# Side-chain substitutions in a minibinder against a tail fiber protein

A tryptophan on a strand near the start of the target chain is the landmark of this site on a tail fiber protein. The starting design, a 63-residue minibinder, paired its third strand with that strand and packed against the indole ring. All structures and binding effects described here were predicted by computation, not measured.

Target sequence: MQGLQCWDQYGRLVVDVGDYNMRFIGTVYLNVGPGANAWSVPVQGMRPNGWLAVLRTSLYWNDYYCIPGNNAFTVQYLPVSSPYTATLTFDVYKFEV

Starting binder: SRAYMILQDKGGPKVVEGSFEEIIRKAKEAIRQMEPEIAERAIKALDEAVEEYGENILIRVIQ

The two are predicted to dock like this:
């Protein structure tokens, strides 16, 4: 399975080149704010390989990144300042060959 | 400015951080190791996306 995917700042998939199938699993939400800079978001059945979570929030798009794991993904806040209070929206995908 | 991409291989996803220019260079290096037909399409698509969206793209390379 090889390819390139790109999302714009609104979470739209704008490049999808490869030899795989991508399936939308669902949308999940996370409340963030001062007091933490990392979170775990439960997603039943998620695995480190073959899954992805994509942030849709345009104001904070470059402040967070997601790493898929077992039955959850990790969200990490990148800036050194405290995160603002917000509800983040993620779209979750699974890849099948 | 600060950017990142997701580099996916058999070992799982990892985040690669750097300047946007460094991220694009590293993405192209990974793409060039793909099957030639996929690599050609992916390089063209990446160049077009950078032209259209600038630094406002999240990039995932699947090896």
């Amino acid at each position: 399975m090889q390819g390139l995917q790109c999302w714009d700042q609104y979470g739209r998939l704008v490049v999808d080149v490869g030899d795989y199938n991508m399936r939308f699993i669902g949308t999940v939400y996370l409340n963030v704010g001062p007091g933490a800079n990392a979170w775990s978001v439960p997603v039943q059945g998620m695995r480190p390989n073959g899954w992805l979570a994509v942030l849709r929030t345009s104001l904070y798009w470059n402040d967070y990144y997601c790493i898929p794991g077992n039955n959850a993904f990790t969200v990490q806040y990148l800036p050194v300042s405290s995160p603002y209070t917000a509800t983040l929206t993620f779209d979750v995908y699974k890849f099948e060959v | 400015s600060r950017a990142y991409m997701i580099l996916q291989d058999k070992g799982g996803p990892k985040v690669v951080e750097g300047s946007f220019e460094e991220i694009i260079r590293k993405a192209k290096e990974a793409i060039r190791q793909m099957e030639p037909e996929i690599a050609e399409r992916a390089i063209k698509a990446l160049d077009e996306a950078v032209e259209e969206y600038g630094e406002n793209i999240l990039i995932r390379v699947i090896q």

Binder Leu58, Arg60 and Ile62 made backbone hydrogen bonds with target Trp7, Gln5 and Gly3, respectively. The binder's helices covered target Leu4, Val14 and Val17, while its first two strands reached target Tyr65 and Pro68. Each design was made from the best one so far, called the parent sequence.

## 1. A42L/L58V

Binder Ala42, in helix 2, rested on target Leu4, and binder Leu58, in strand 3, lay against target Trp7 and Trp61. With A42L/L58V in place, predicted binding was weaker than for the parent sequence. No reliable binding pose emerged, so contacts could not explain the loss or assign it to either substitution.

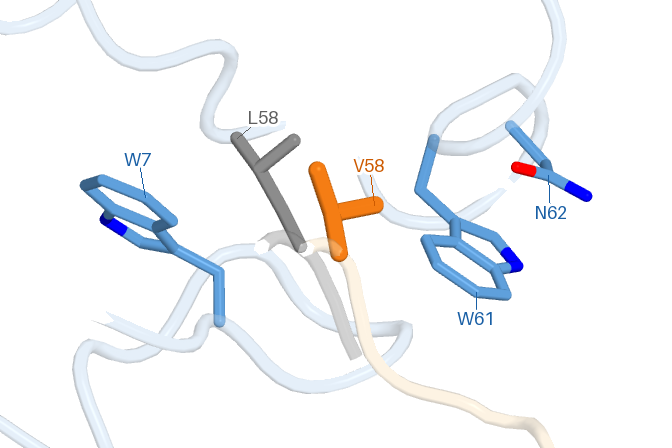
L58V beside target Trp7, Trp61 and Asn62, with the old side chain gray, the new one orange and target residues blue. Here and below, any dashes link polar atoms that lie close in one sampled model; the discussion ignores those that don't recur across predictions.

## 2. A45I/Q63V

Binder Ala45, in helix 2, grazed target Val15 and Val17, while the terminal Gln63 brushed target Met1 and Gln2. The pair was predicted to be detrimental. Ile45 packed against both valines and Val63 stayed peripheral, but binder Gln8 lost its hydrogen bond to target Asn49. Extra hydrophobic contact was apparently not enough.

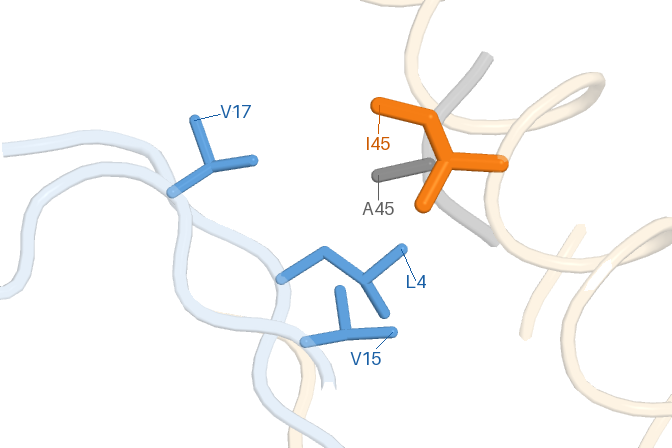
A45I with target Leu4, Val15 and Val17.

## 3. E35T/A49N

Binder Glu35, in a loop, hydrogen-bonded through its backbone to target Gln2, and Ala49, in helix 2, just reached target Val15. In the model, these substitutions seemed unfavorable. Thr35 kept the backbone bond, and Asn49 met target Cys6 and Val15. Placing an amide against nonpolar groups may have carried a desolvation cost, though neither substitution was tested alone.

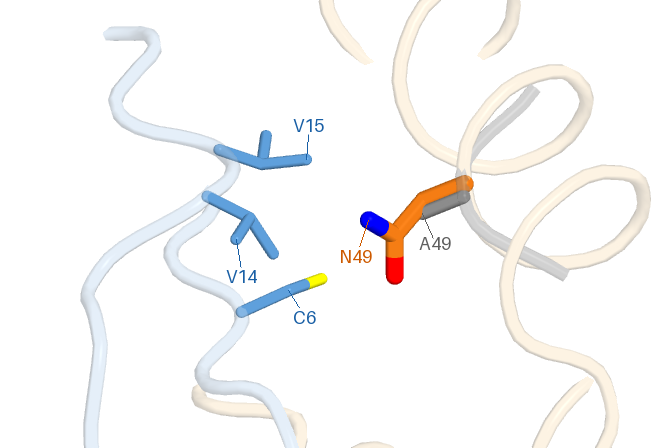
A49N with target Cys6, Val14 and Val15.

## 4. P13T

Binder Pro13, in strand 2, sat against target Pro48 and Pro68. Compared with the parent sequence, P13T was computed to be about equivalent. Thr13 kept only the Pro68 contact, suggesting that the proline ring was dispensable.

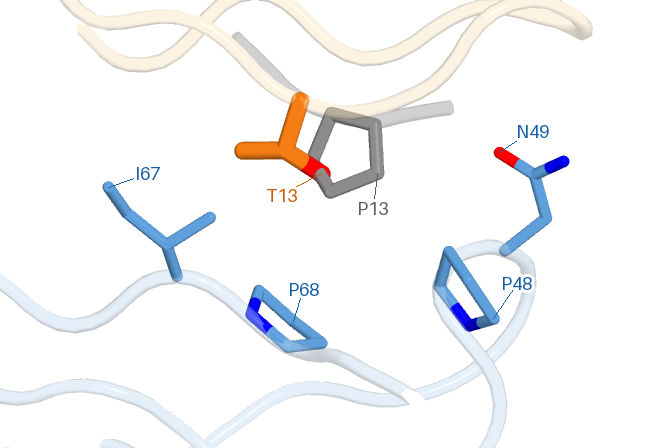
P13T with target Pro48, Asn49, Ile67 and Pro68.

## 5. A42L

The methyl group of binder Ala42 faced target Leu4. Carrying A42L alone, the binder was impaired in predicted binding. Leu42 reached target Gly3, Leu4 and Val17, but binder Ile31, Met34 and Glu35 lost contacts with target Leu4, Gly3 and Gln2, respectively. The larger side chain probably wedged these neighbors away.

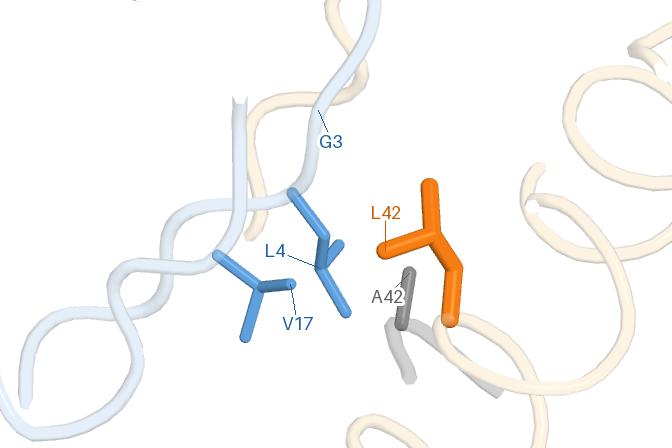
A42L with target Gly3, Leu4 and Val17.

## 6. P13T/L58V

Binder Pro13 touched target Pro48 and Pro68, and Leu58 spanned target Trp7 and Trp61. This variant showed essentially no change in predicted affinity. Thr13 hydrogen-bonded to the backbone of target Pro48, while Val58 kept its strand pairing but packed only against target Trp61. A polar gain may have offset a packing loss, or both may have mattered little.

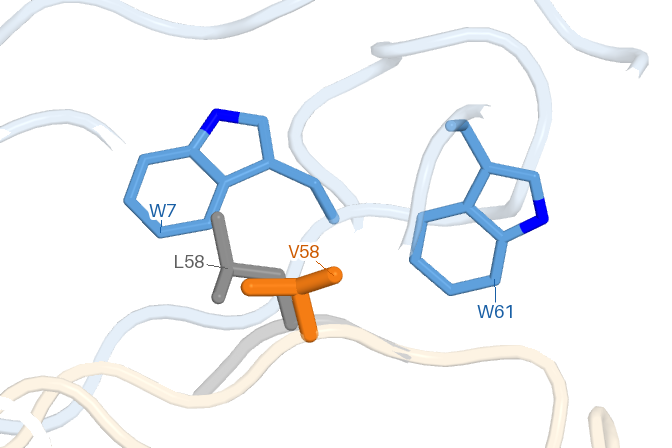
L58V with target Trp7 and Trp61.

## 7. K26E/M34L

Binder Lys26, in helix 1, had no consistent target contact, and loop residue Met34 lay on target Gln2 and Gly3. With both substitutions in place, modelled binding was about the same. Glu26 stayed off the interface and Leu34 kept methionine's partners, which probably explains the tolerance.

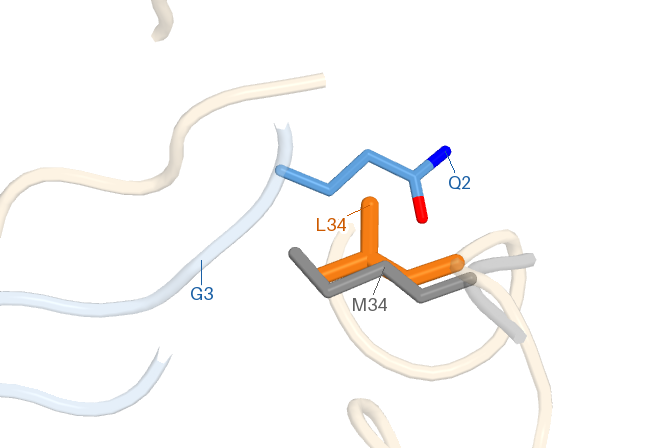
M34L with target Gln2 and Gly3.

## 8. I62L

Binder Ile62, in strand 3, contacted target Met1, Gln2, Gly3, Gln5 and Tyr20. I62L was predicted to be roughly neutral. Leu62 let go of target Gln2 and Gln5 but kept the other partners and the backbone bond to Gly3, which apparently sufficed.

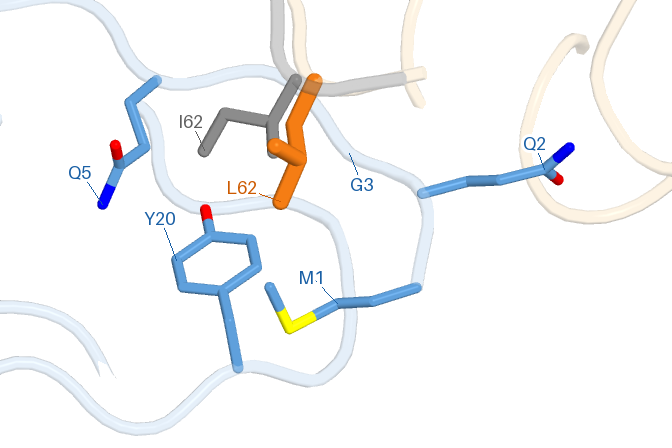
I62L with target Met1, Gln2, Gly3, Gln5 and Tyr20.

## 9. L58V/R60K

In strand 3, binder Leu58 covered target Trp7 and Trp61, while Arg60 hydrogen-bonded to target Gln5 and lay against target Trp7, Leu52 and Phe95. The combination appeared unfavorable in the prediction. Both new residues kept their backbone pairing but packed only against Trp7. The pose shifted, and binder Tyr4 lost its hold on target Tyr64 and Tyr65. Lysine lacks arginine's flat guanidinium group, which may have mattered, although Val58 could share the blame.

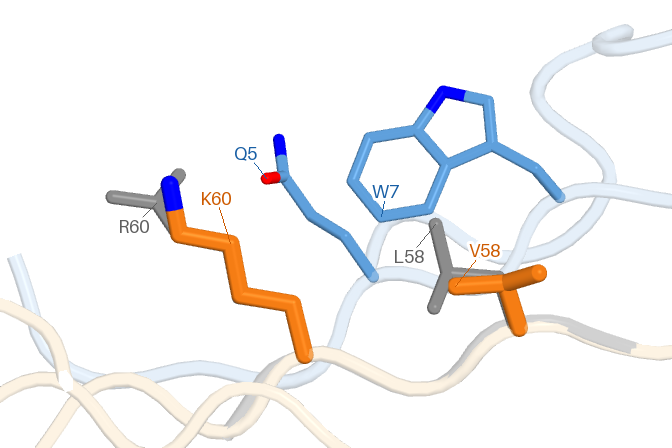
R60K and L58V with target Gln5 and Trp7, the old binder superimposed on the new pose.

## 10. E55R

Binder loop residue Glu55 only skimmed target Trp61. Against the parent sequence, E55R was about equivalent in computed binding. Arg55 remained just as marginal, so its charge probably mattered little. The starting design was still the parent sequence.

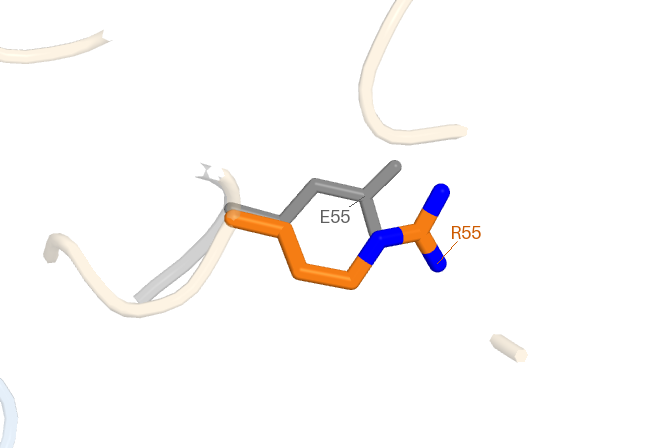
E55R, with no target residue near enough to draw.

## 11. P13T/I62L

Binder Pro13 lay on target Pro48 and Pro68, and Ile62 on the target's first few residues and Tyr20. Carrying both substitutions, the binder improved in predicted binding and became the parent sequence.

Thr13 hydrogen-bonded to the backbone of target Pro48, which proline cannot do, and packed against target Ile67 and Pro68. Leu62 retained target Met1 and its strand pairing. Binder Gln8 switched its hydrogen bond from target Asn49 to the backbone of Trp51. Each substitution had been neutral alone, so together they may have allowed a slightly different seating.

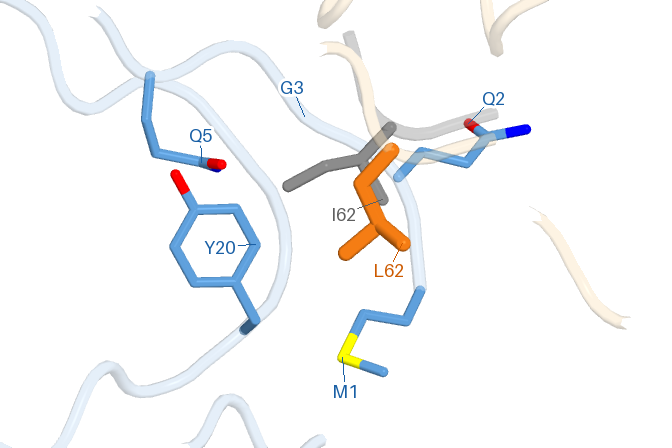
I62L with target Met1, Gln2, Gly3, Gln5 and Tyr20.

## 12. A42F/A45F

Binder Ala42 and Ala45, a helical turn apart, touched target Leu4 and Val15, respectively. This variant showed a loss in predicted affinity. Phe42 spread over target Gln2, Gly3, Leu4 and Val17, and Phe45 met Val17, but binder Gln8 and Lys10 lost hydrogen bonds and Met34 left target Gly3. The rings were probably too bulky for this close approach.

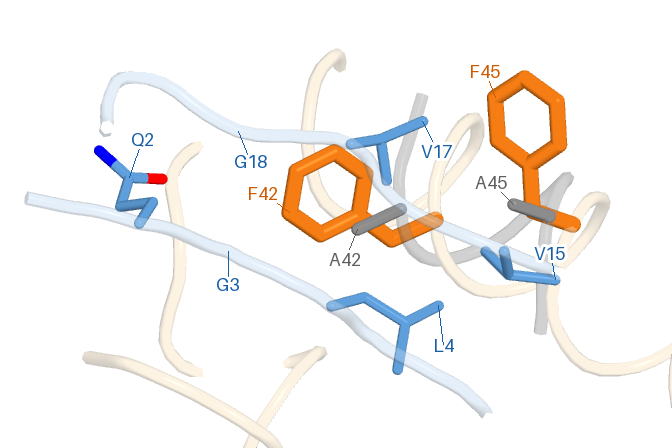
A42F and A45F with target Gln2, Gly3, Leu4, Val15, Val17 and Gly18.

## 13. V61I

Binder Val61, in strand 3, made only glancing contact with target Gly3 and Leu4. With V61I in place, predicted binding was stronger, and the substitution was carried forward. Ile61 touched the target just as lightly, while neighboring Leu62 gained contact with target Tyr20. The added carbon may have settled the strand, but its direct contacts did not explain the gain.

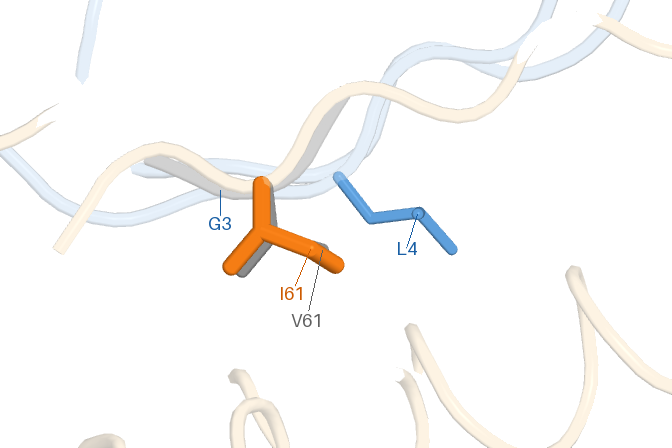
V61I with target Gly3 and Leu4.

## 14. L58V

Binder Leu58 still bridged target Trp7 and Trp61. On its own, L58V was predicted to be detrimental. Val58 kept the backbone bond but no longer packed against Trp7. That loss had been tolerated in design 6, perhaps because binder Arg60 also covered the indole there, which it no longer did in this parent sequence.

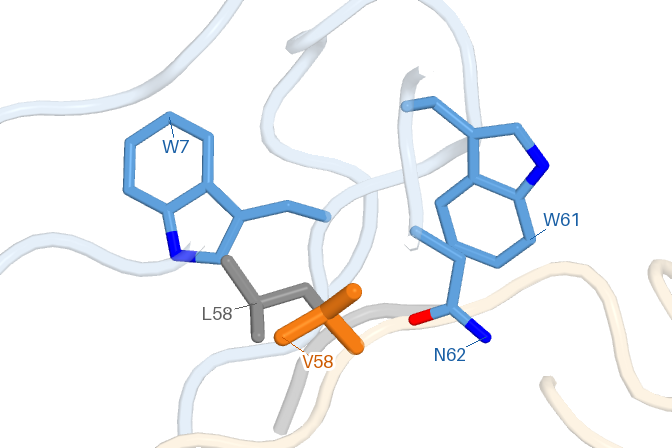
L58V with target Trp7, Trp61 and Asn62.

## 15. A42L

Binder Ala42 now nestled against target Leu4 and Val17. Placed in this parent sequence, A42L seemed strongly unfavorable to modelled binding. Leu42 added target Gly3, but binder Ile31 again lost target Leu4, Thr13 lost target Ile67, and Asp9 lost a backbone hydrogen bond to target Asn49. Every design that enlarged position 42 had fared worse, consistent with a shortage of room.

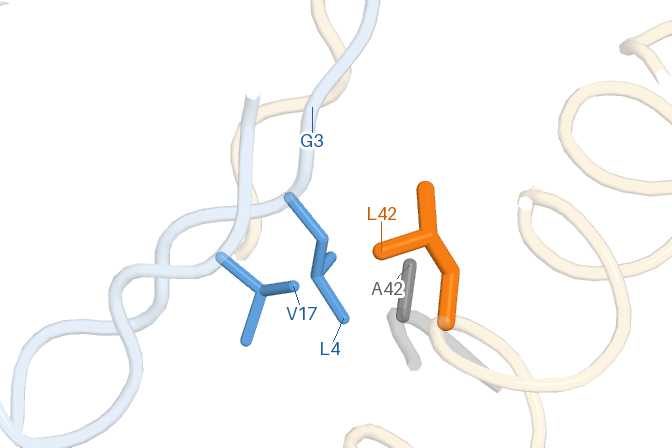
A42L with target Gly3, Leu4 and Val17.

## 16. K10N/Y53I

Binder loop residue Lys10 bonded through its backbone to target Asn49, and Tyr53, in helix 2, leaned on target Asp8 and Val14. Relative to the parent sequence, computed binding was weaker. Both replacements kept those partners, but binder Asp9 lost its bond to target Asn49 and Tyr4 left target Leu78. Other contacts appeared, so the cause remained unclear.

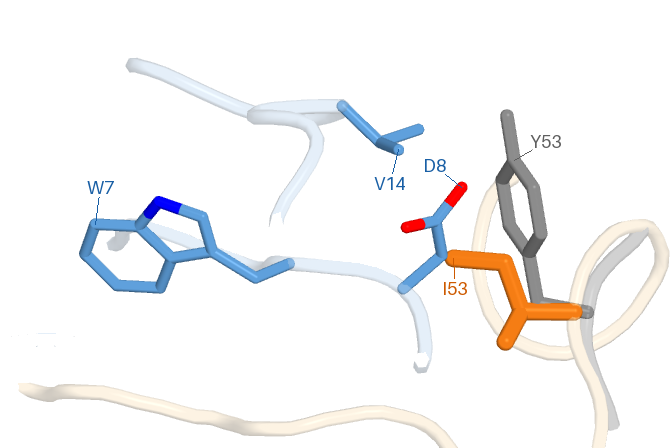
Y53I with target Trp7, Asp8 and Val14.

## 17. R60Y

Binder Arg60 hydrogen-bonded to target Gln5 and packed against target Gln5, Leu52 and Phe95. Carrying R60Y, the binder was greatly improved in predicted binding, and the substitution was kept.

Tyr60 preserved the strand pairing, gave up the side-chain hydrogen bond, and lay against target Gln5, Trp7 and Leu52, taking over Trp7 packing from binder Leu58. Binder Gln8 also gained a hydrogen bond to the backbone of target Gly50. A rigid aromatic ring probably suited this largely nonpolar patch better than a flexible, charged arginine or lysine.

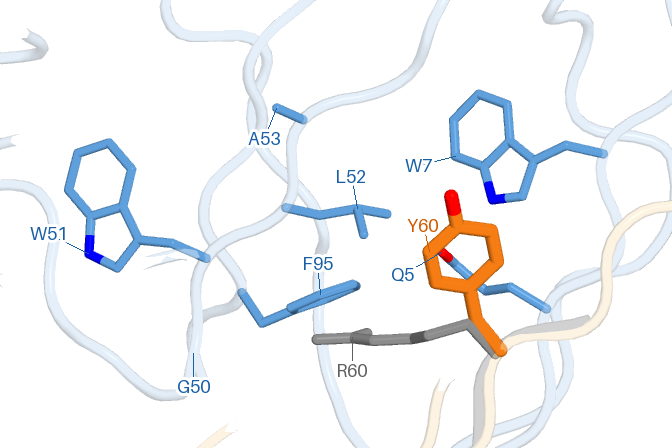
R60Y among target residues including Gln5, Trp7, Leu52 and Phe95.

## What the predictions favor

The best design overall was design 17, carrying P13T/R60Y/V61I/I62L. It was predicted to bind far better than the start, with a confidently modelled interface.

Final binder: SRAYMILQDKGGTKVVEGSFEEIIRKAKEAIRQMEPEIAERAIKALDEAVEEYGENILIYILQ

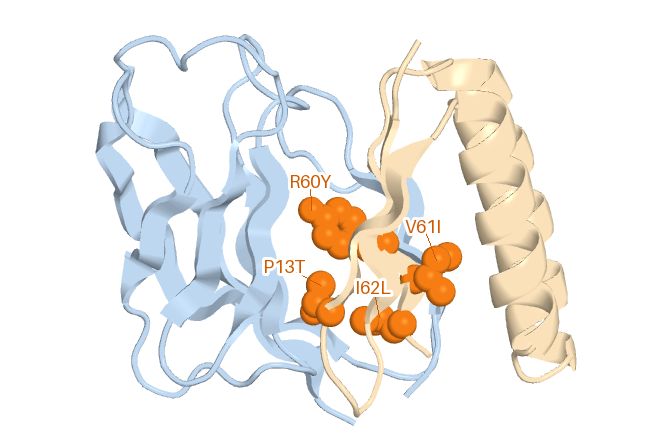
The final complex, with the target pale blue, the binder pale orange and side chains that differ from the start as orange spheres.

The predictions favor a binder strand that pairs through positions 58, 60 and 62 with target Trp7, Gln5 and Gly3. Tyrosine at 60 gave the largest gain, and leucine was the safer choice at 58. Isoleucine was preferred to valine at 61, and leucine at 62 helped when combined with a hydrogen-bonding threonine at 13. Binder Tyr4 and Gln8, never varied, supplied further hydrogen bonds to the target backbone.

On helix 2, the predictions favor a small residue at 42, where alanine fitted against target Leu4 and Val17. Bulk there is the clearest thing to avoid. Larger residues at 45, asparagine at 49, isoleucine at 53 and lysine at 60 are also suspect, though each was tried only alongside another substitution. Charge reversals at the peripheral binder positions 26 and 55 brought no predicted benefit.